# Designing a minibinder for a PilZ domain-containing protein

Our target is a PilZ domain-containing protein from Betaproteobacteria.

Target sequence: MPPFDPYHERRGARRLQMGCKARIKSLHTGETHYGECVDLSVDGMAFRSSFVPQHGERLSVIVLAPAVGGLPGKPLEAEVEVRRCNEVKRGLVYEIGTRIIKRKN

Starting binder, 86 residues: DDNIFKNLKDTLRDMDLESGIELLALFLSFLSPKGEEVGRELKKAAKSKSKEEIKEIFRRAIKRVFPDPKYINKAIEAFEDLLDSQ

In silico complex, binder last:
């Protein structure tokens, strides 16, 4: 077997780290939760929140743009599907990994 | 502000061109309707234009998004690092 090439094998999708306020609404229950969008990619978003969703749960999210250069920002609105939920601080903060189903804008 | 552009630059540097332009376009669309327009312009240019043509297109277009030259320059630096890494 050839030697493992970590650069070649790990050149995959990247996520832009950020910290933006987010409103998370479960499309299964109708409940609204609040948190932070912590990273963004072309096909996914991760959130930190006290919300503990189920795998595959569909969420309607609104992510407020960061204040950059005095621009007012345009909220990112999307429907996402939960793919993972990892404990960051037990009982208080979970990281929710989602894939983007569709963006409204 | 400086953290988000540093993160953008670092993230784009390791991406293939198509994926990097998609991420940049998403970021720009997040900022404003003018950013969305620039993102669409970039995606179109990437289909048929040379690296140097894409650089010039972006340099002109990004001025419409930010009034402050500081942020224009930060955005240009991030995008050109992506292009130069190809």
């Amino acid at each position: 077997m050839p030697p493992f090439d970590p650069y070649h094998e790990r050149r995959g999708a990247r996520r832009l780290q950020m910290g933006c306020k987010a409103r998370i609404k479960s499309l299964h229950t109708g409940e609204t939760h609040y948190g932070e969008c912590v990273d963004l990619s072309v096909d996914g978003m991760a959130f930190r929140s006290s919300f503990v969703p189920q795998h595959g749960e569909r969420l309607s999210v609104i992510v407020l743009a960061p204040a950059v250069g005095g621009l007012p920002g345009k909220p990112l609105e999307a429907e996402v599907e939960v793919r993972r939920c990892n404990e960051v601080k037990r009982g208080l903060v979970y990281e929710i990994g989602t894939r983007i189903i569709k963006r409204k804008n | 502000d400086d953290n988000i552009f540093k993160n953008l630059k670092d993230t784009l540097r390791d991406m293939d061109l198509e994926s990097g332009i998609e991420l940049l376009a998403l970021f720009l669309s997040f900022l404003s309707p003018k950013g969305e327009e620039v993102g669409r312009e970039l995606k179109k240019a990437a289909k048929s234009k040379s690296k140097e043509e894409i650089k010039e297109i972006f340099r002109r277009a990004i001025k419409r998004v930010f009034p402050d030259p500081k942020y224009i320059n930060k955005a240009i630096e991030a995008f050109e690092d992506l292009l130069d890494s190809q």

Every structure and binding outcome we discuss is a computed prediction, and none has been measured.

## Round 1: F30->H and F66->W

With F30->H and F66->W on the binder, predicted binding is about flat. In helix 2, F30 lies against the target's M18, C20, V63, L64, A65, P66 and L76. Histidine gives up M18 and C20 but hydrogen bonds to the backbone of L64 and K74. In a binder loop, W66 keeps the old contacts with target V68 and L71 and adds a hydrogen bond to V68's backbone. Polar gains may offset lost packing. The starting sequence remains our working design.

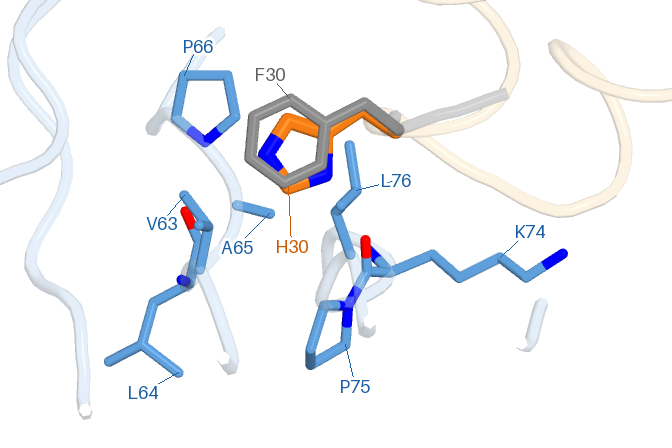
F30->H beside target V63, A65, P66, K74 and L76, with the old side chain gray, the new one orange and target residues blue. The close-ups each come from a single predicted structure, whose polar contacts are dashed; the discussion ignores those that don't recur across predictions.

## Round 2: L8->Q and P67->E

L8->Q and P67->E make the binder far less sticky in the prediction. L8, in helix 1, normally rests on target L16, while the loop residue P67 only grazes target L71. The variant has no reliable placement on the target. Making a greasy contact polar could be the cause, but so could removing a loop-stiffening proline. We keep neither.

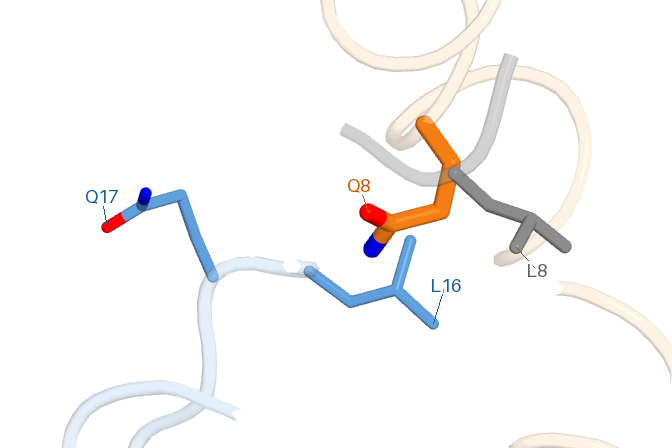
L8->Q with target L16 and Q17.

## Round 3: I4->L, L23->Y, L26->N and F66->W

The variant with I4->L, L23->Y, L26->N and F66->W is predicted to bind far less avidly than the working design. Originally, I4 touches target L16 and M18, L23 touches L16 and S41, L26 touches L40 and R103, and F66 touches V68 and L71. No convincing complex emerges. Since W66 was tolerated in round 1, we might suspect the extra bulk at 23 or the polarity at 26. We discard all four.

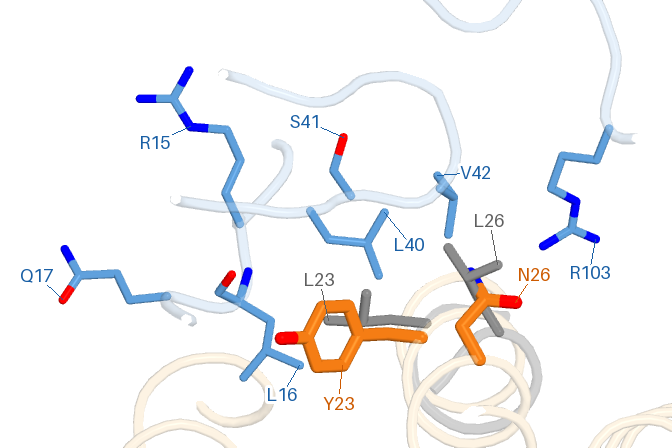
L23->Y and L26->N, laid onto the earlier design's pose, near target L16, L40, S41 and R103.

## Round 4: D1->E, D14->E, E22->V and F30->N

With D1->E, D14->E, E22->V and F30->N, modelled association is less favorable, so the working design stands. Binder E14 preserves the salt bridge to target R14, and V22 still meets target V42. But E1 loses a hydrogen bond to the backbone of target G69. And N30, though bonded to K74's backbone, packs only against A65. Asparagine probably covers too little of this hydrophobic patch.

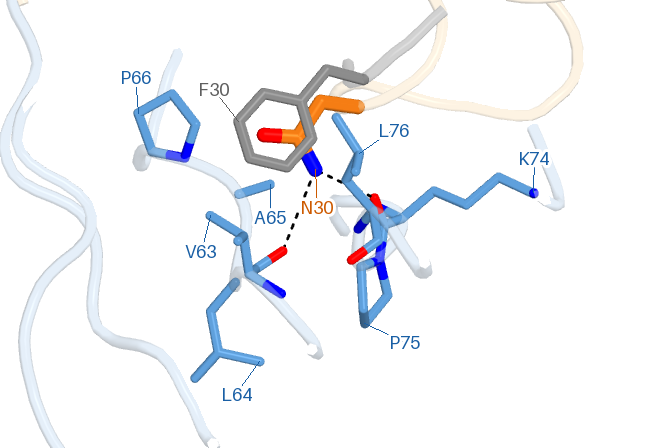
F30->N with target V63, A65, P66, K74 and L76.

## Round 5: F30->L and L31->Y

For F30->L with L31->Y, the prediction is much tighter binding. L30 sits against the target's M18, L40, A65 and L76, with a backbone-to-backbone hydrogen bond to K74. Next door, tyrosine keeps the old leucine's contacts with target V68 and L71, adds M18, A65 and G73, and hydrogen bonds to P66's backbone.

Notice that the aromatic ring has moved one position along the helix. The smaller residue at 30 may make room for a tyrosine that both covers the target loop and anchors to it. The pair becomes our working design.

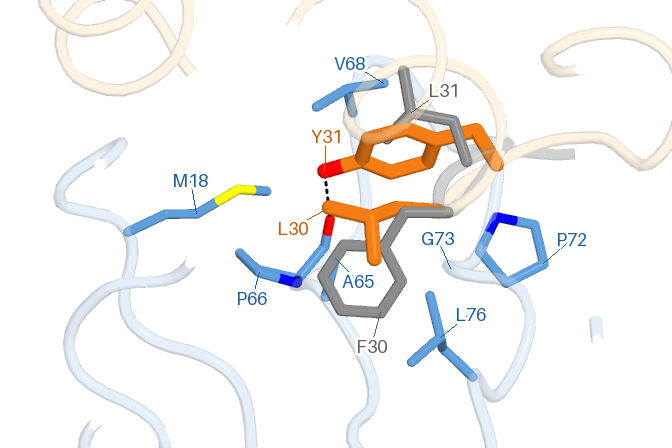
F30->L and L31->Y among target M18, A65, P66, V68, G73 and L76.

## Round 6: L30->M and Y31->L

L30->M and Y31->L are expected to lower affinity. M30 retains the backbone bond to target K74 but packs only on L76. L31 touches target P66 and V68, yet has no hydroxyl to donate a hydrogen bond. Both residues are still hydrophobic, so shape and hydrogen bonding seem to matter too. We stay with L30 and Y31.

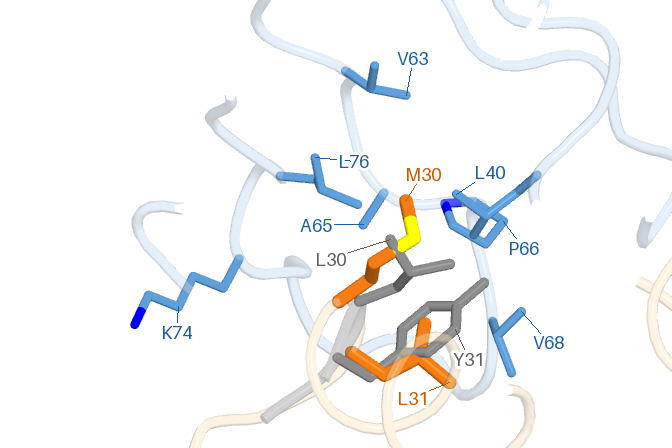
L30->M and Y31->L near target A65, P66, V68, K74 and L76.

## Round 7: E36->R and F66->L

With E36->R and F66->L, predicted binding goes down. E36, in helix 3, only brushes target R103 and N105, and arginine brushes just N105. Meanwhile, L66 scarcely reaches target V68 and L71, which phenylalanine covered. The smaller side chain may be the problem, or the positive charge near R103. Neither mutation stays.

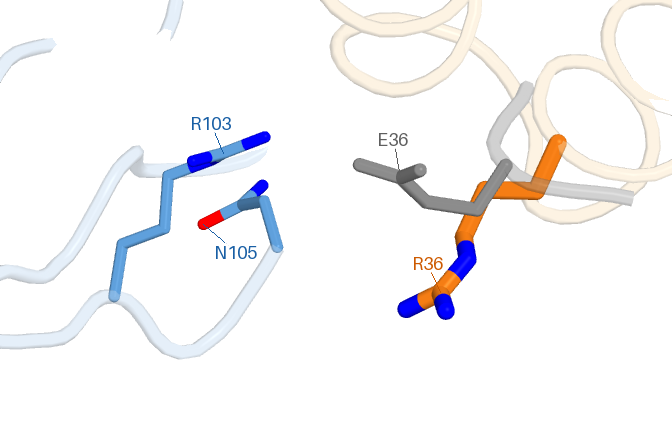
E36->R with target R103 and N105.

## Round 8: M15->L and L30->K

M15->L and L30->K leave the modelled binder far less sticky. M15, in a loop, had rested on target R14, and L30 on the patch around target A65 and L76. We get no trustworthy pose to inspect, but burying a lysine's charge in that nonpolar patch would plausibly be costly. We drop both.

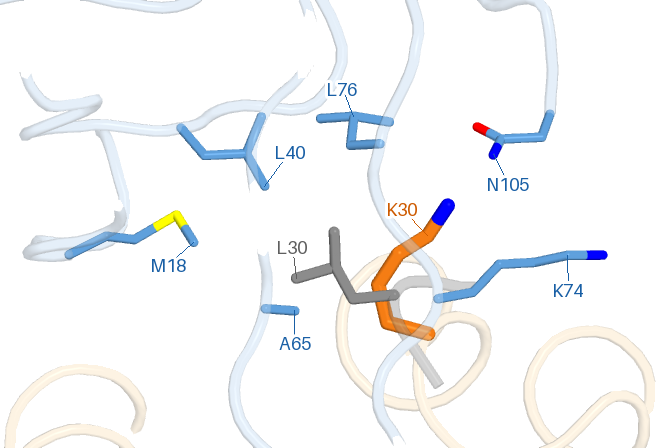
L30->K with target M18, L40, A65 and L76.

## Round 9: I4->D and D14->Q

The I4->D and D14->Q variant is predicted to bind far less avidly. Both changes lie in helix 1. Where isoleucine packed against target M18, aspartate merely skims L16 through G19. Q14 actually touches target R14 more than D14 did, though it cannot form a salt bridge. Losing the hydrophobic contact at 4 is a reasonable suspect. The working design is unchanged.

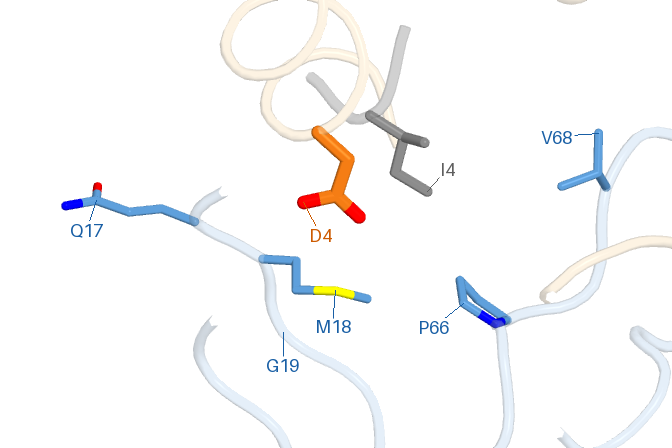
I4->D near target Q17, M18 and G19.

## Round 10: L8->F and Y31->E

With L8->F and Y31->E, computed association is strongly disfavored. The binder adopts a different pose. F8 leaves target L16 and just grazes P75, while E31 makes no lasting contact in place of tyrosine's packing and hydrogen bond. Disturbing two separate anchors probably dislodges the original arrangement, and we keep neither mutation.

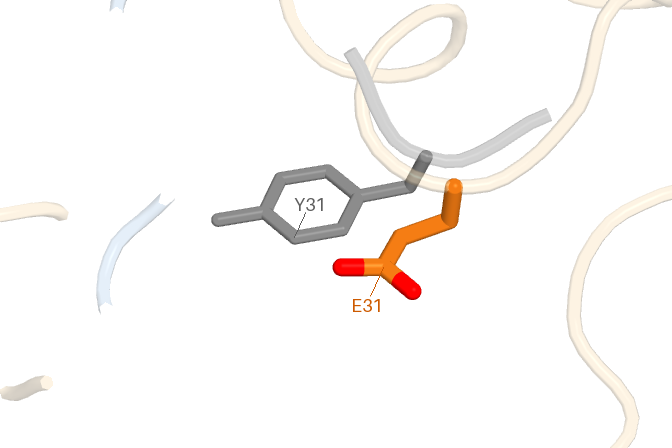
Y31->E, with the old binder laid onto the new pose and no target residue near enough to draw.

## Round 11: L23->K and L30->W

For L23->K with L30->W, the prediction is much looser binding. These helix 2 leucines had contacted target L16 and the A65 and L76 patch, respectively, and the variant finds no dependable pose. Lysine puts charge on a packing face, and tryptophan may be too large beside Y31. Both leucines stay.

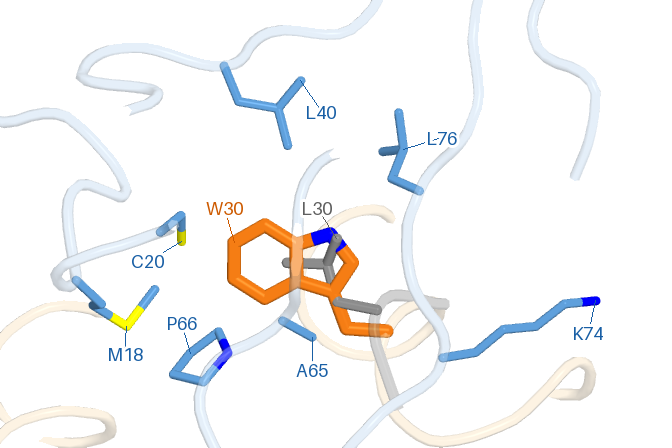
L30->W among target M18, C20, L40, A65 and L76.

## Round 12: L26->M and E36->P

L26->M and E36->P are expected to raise affinity. M26 keeps leucine's contacts with target L40, S41 and R103 and extends to V42, while P36 only grazes N105. Binder E22 now meets V42 and forms a salt bridge with R103, although F27 and L30 lose some packing. Methionine's flexible reach may suit this surface, but we cannot separate its effect from the proline's. Both enter the working design.

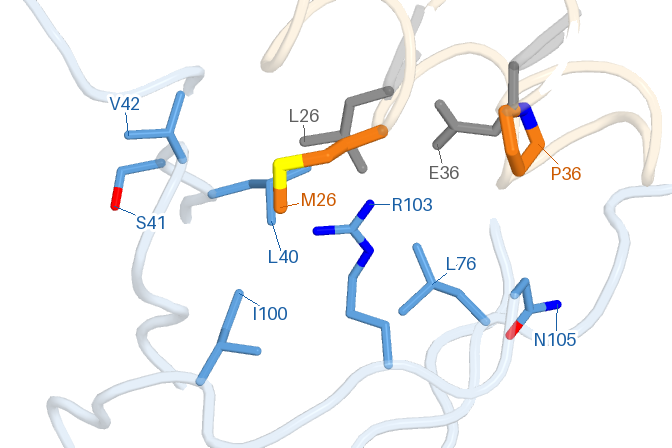
L26->M and E36->P with target L40, S41, V42, R103 and N105.

## Round 13: R13->D and M15->W

With R13->D and M15->W, predicted binding falls sharply. Position 13, in helix 1, has no persistent target contact either way, and W15 lies on target R14 as methionine did. The losses appear elsewhere: binder L8 leaves target L16, L23 leaves L40, and E22's salt bridge disappears. The charge reversal or the added bulk may shift the helices. We carry neither forward.

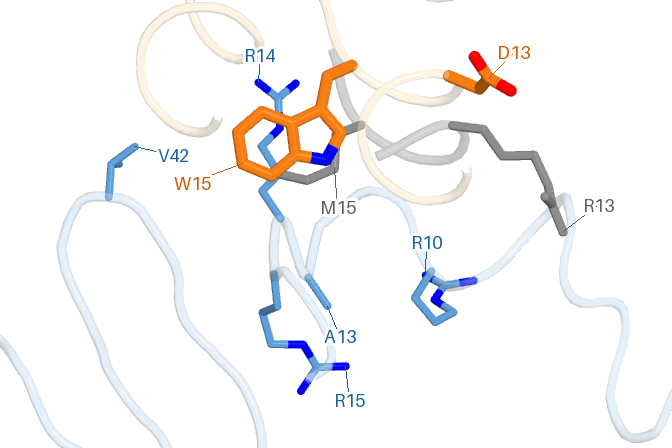
M15->W and R13->D near target R10, R14 and R15.

## Round 14: F5->W and L23->V

F5->W and L23->V make the binder far less sticky in the model. In helix 1, tryptophan loses phenylalanine's hold on target V68. V23 touches target R14 instead of L40 and S41, and the binder's L8 contact and E22 salt bridge both go. Going larger at 5 and shorter at 23 seems to spoil the fit, so we discard the pair.

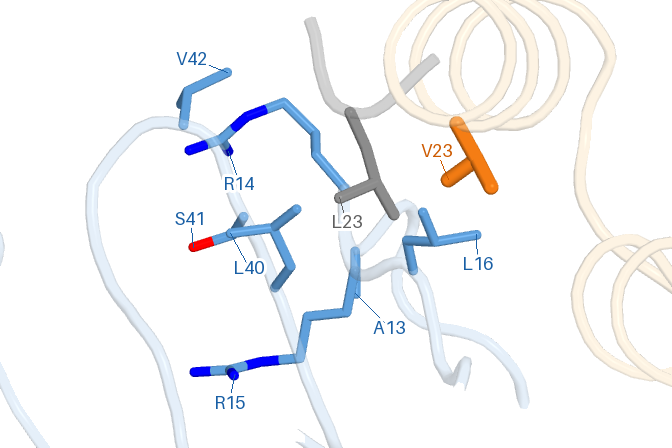
L23->V with target R14, L16, L40 and S41.

## Round 15: N7->Q, M15->S, M26->L and Y31->L

The variant with N7->Q, M15->S, M26->L and Y31->L is predicted to bind far less avidly. Q7, in helix 1, preserves the hydrogen bond to target Q17's backbone, but S15 hardly reaches target R14. L26 touches only target L40 and I100, and L31 only V68. E22's salt bridge is lost too. Weakening several contacts at once probably accounts for the drop, and the working design stands.

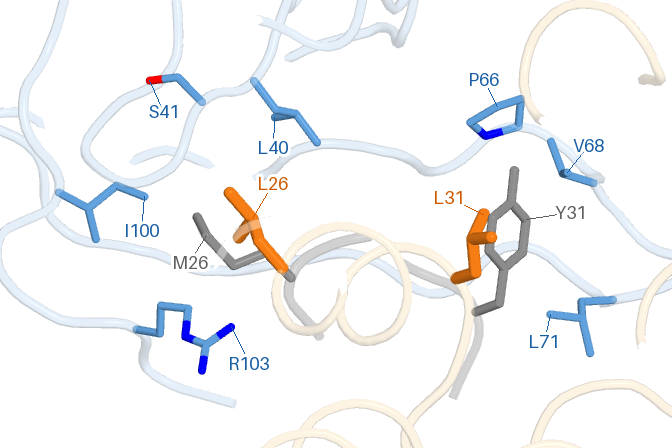
M26->L and Y31->L with target L40, S41, P66, V68 and R103.

## Round 16: D1->S, I4->M, P33->S and R60->E

With D1->S, I4->M, P33->S and R60->E, modelled association is more favorable. At the binder's tip, S1 skims target A67 and V68. M4 keeps target M18 but loses L16. The loop residue S33 meets target K74 as proline did, and position 60, in helix 4, makes no lasting contact before or after. The contacts do not explain this gain. All four join the working design.

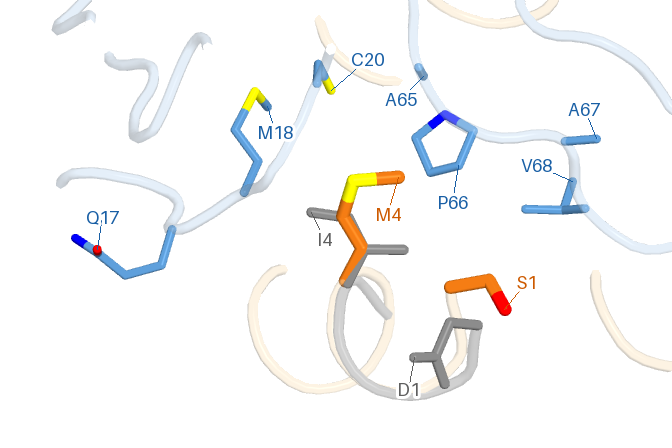
I4->M and D1->S near target M18, A67 and V68.

## Round 17: R13->K and A75->T

For R13->K with A75->T, the prediction is binding on par with the working design. Neither position, in helices 1 and 5, holds a steady target contact before or after. Lysine preserves the charge and threonine adds little bulk, which may be why so little changes. We leave both out.

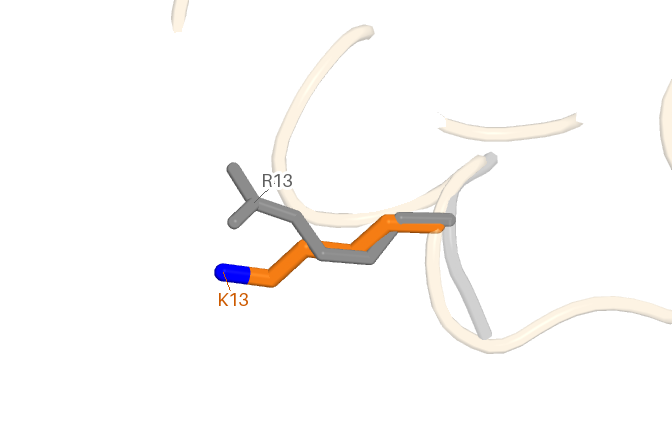
R13->K, with no target residue near enough to draw.

## What this target wants

The best design comes from round 16 and is predicted to bind far better than the start. It carries D1->S, I4->M, L26->M, F30->L, L31->Y, P33->S, E36->P and R60->E.

Final sequence: SDNMFKNLKDTLRDMDLESGIELLAMFLSLYSSKGPEVGRELKKAAKSKSKEEIKEIFREAIKRVFPDPKYINKAIEAFEDLLDSQ

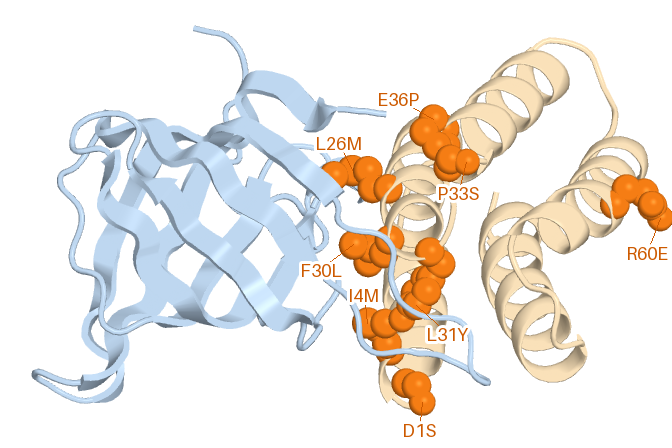
The whole final complex, with the target pale blue, the binder pale orange and side chains that differ from the start as orange spheres.

The predictions favor a largely hydrophobic helix 2 with a few well-placed polar contacts. They favor leucine at 30 against target A65 and L76, paired with tyrosine at 31 to cover the loop from A65 to G73 and bond to P66's backbone. Binder L23 and the flexible M26 cover target L40 and S41, while the acidic E22 pairs with target R103.

Around that core, the favored design places hydrophobic M4 on target M18, L8 and F27 on L16, and aromatic F5, F66 and Y71 on V68. Binder N7 supplies a hydrogen bond to target Q17's backbone.

The predictions argue against charge at binder positions 4, 23, 30 and 31, polar replacements at 8 and 26, and smaller side chains at 23, 31 and 66. Extra bulk is no safe answer either: variants with tryptophan at 5, 15 or 30 all fare poorly. Because every mutation comes with others, these are inferences from combinations, but together they favor nonpolar side chains sized to each patch, with hydrogen bonds to the target's exposed backbone.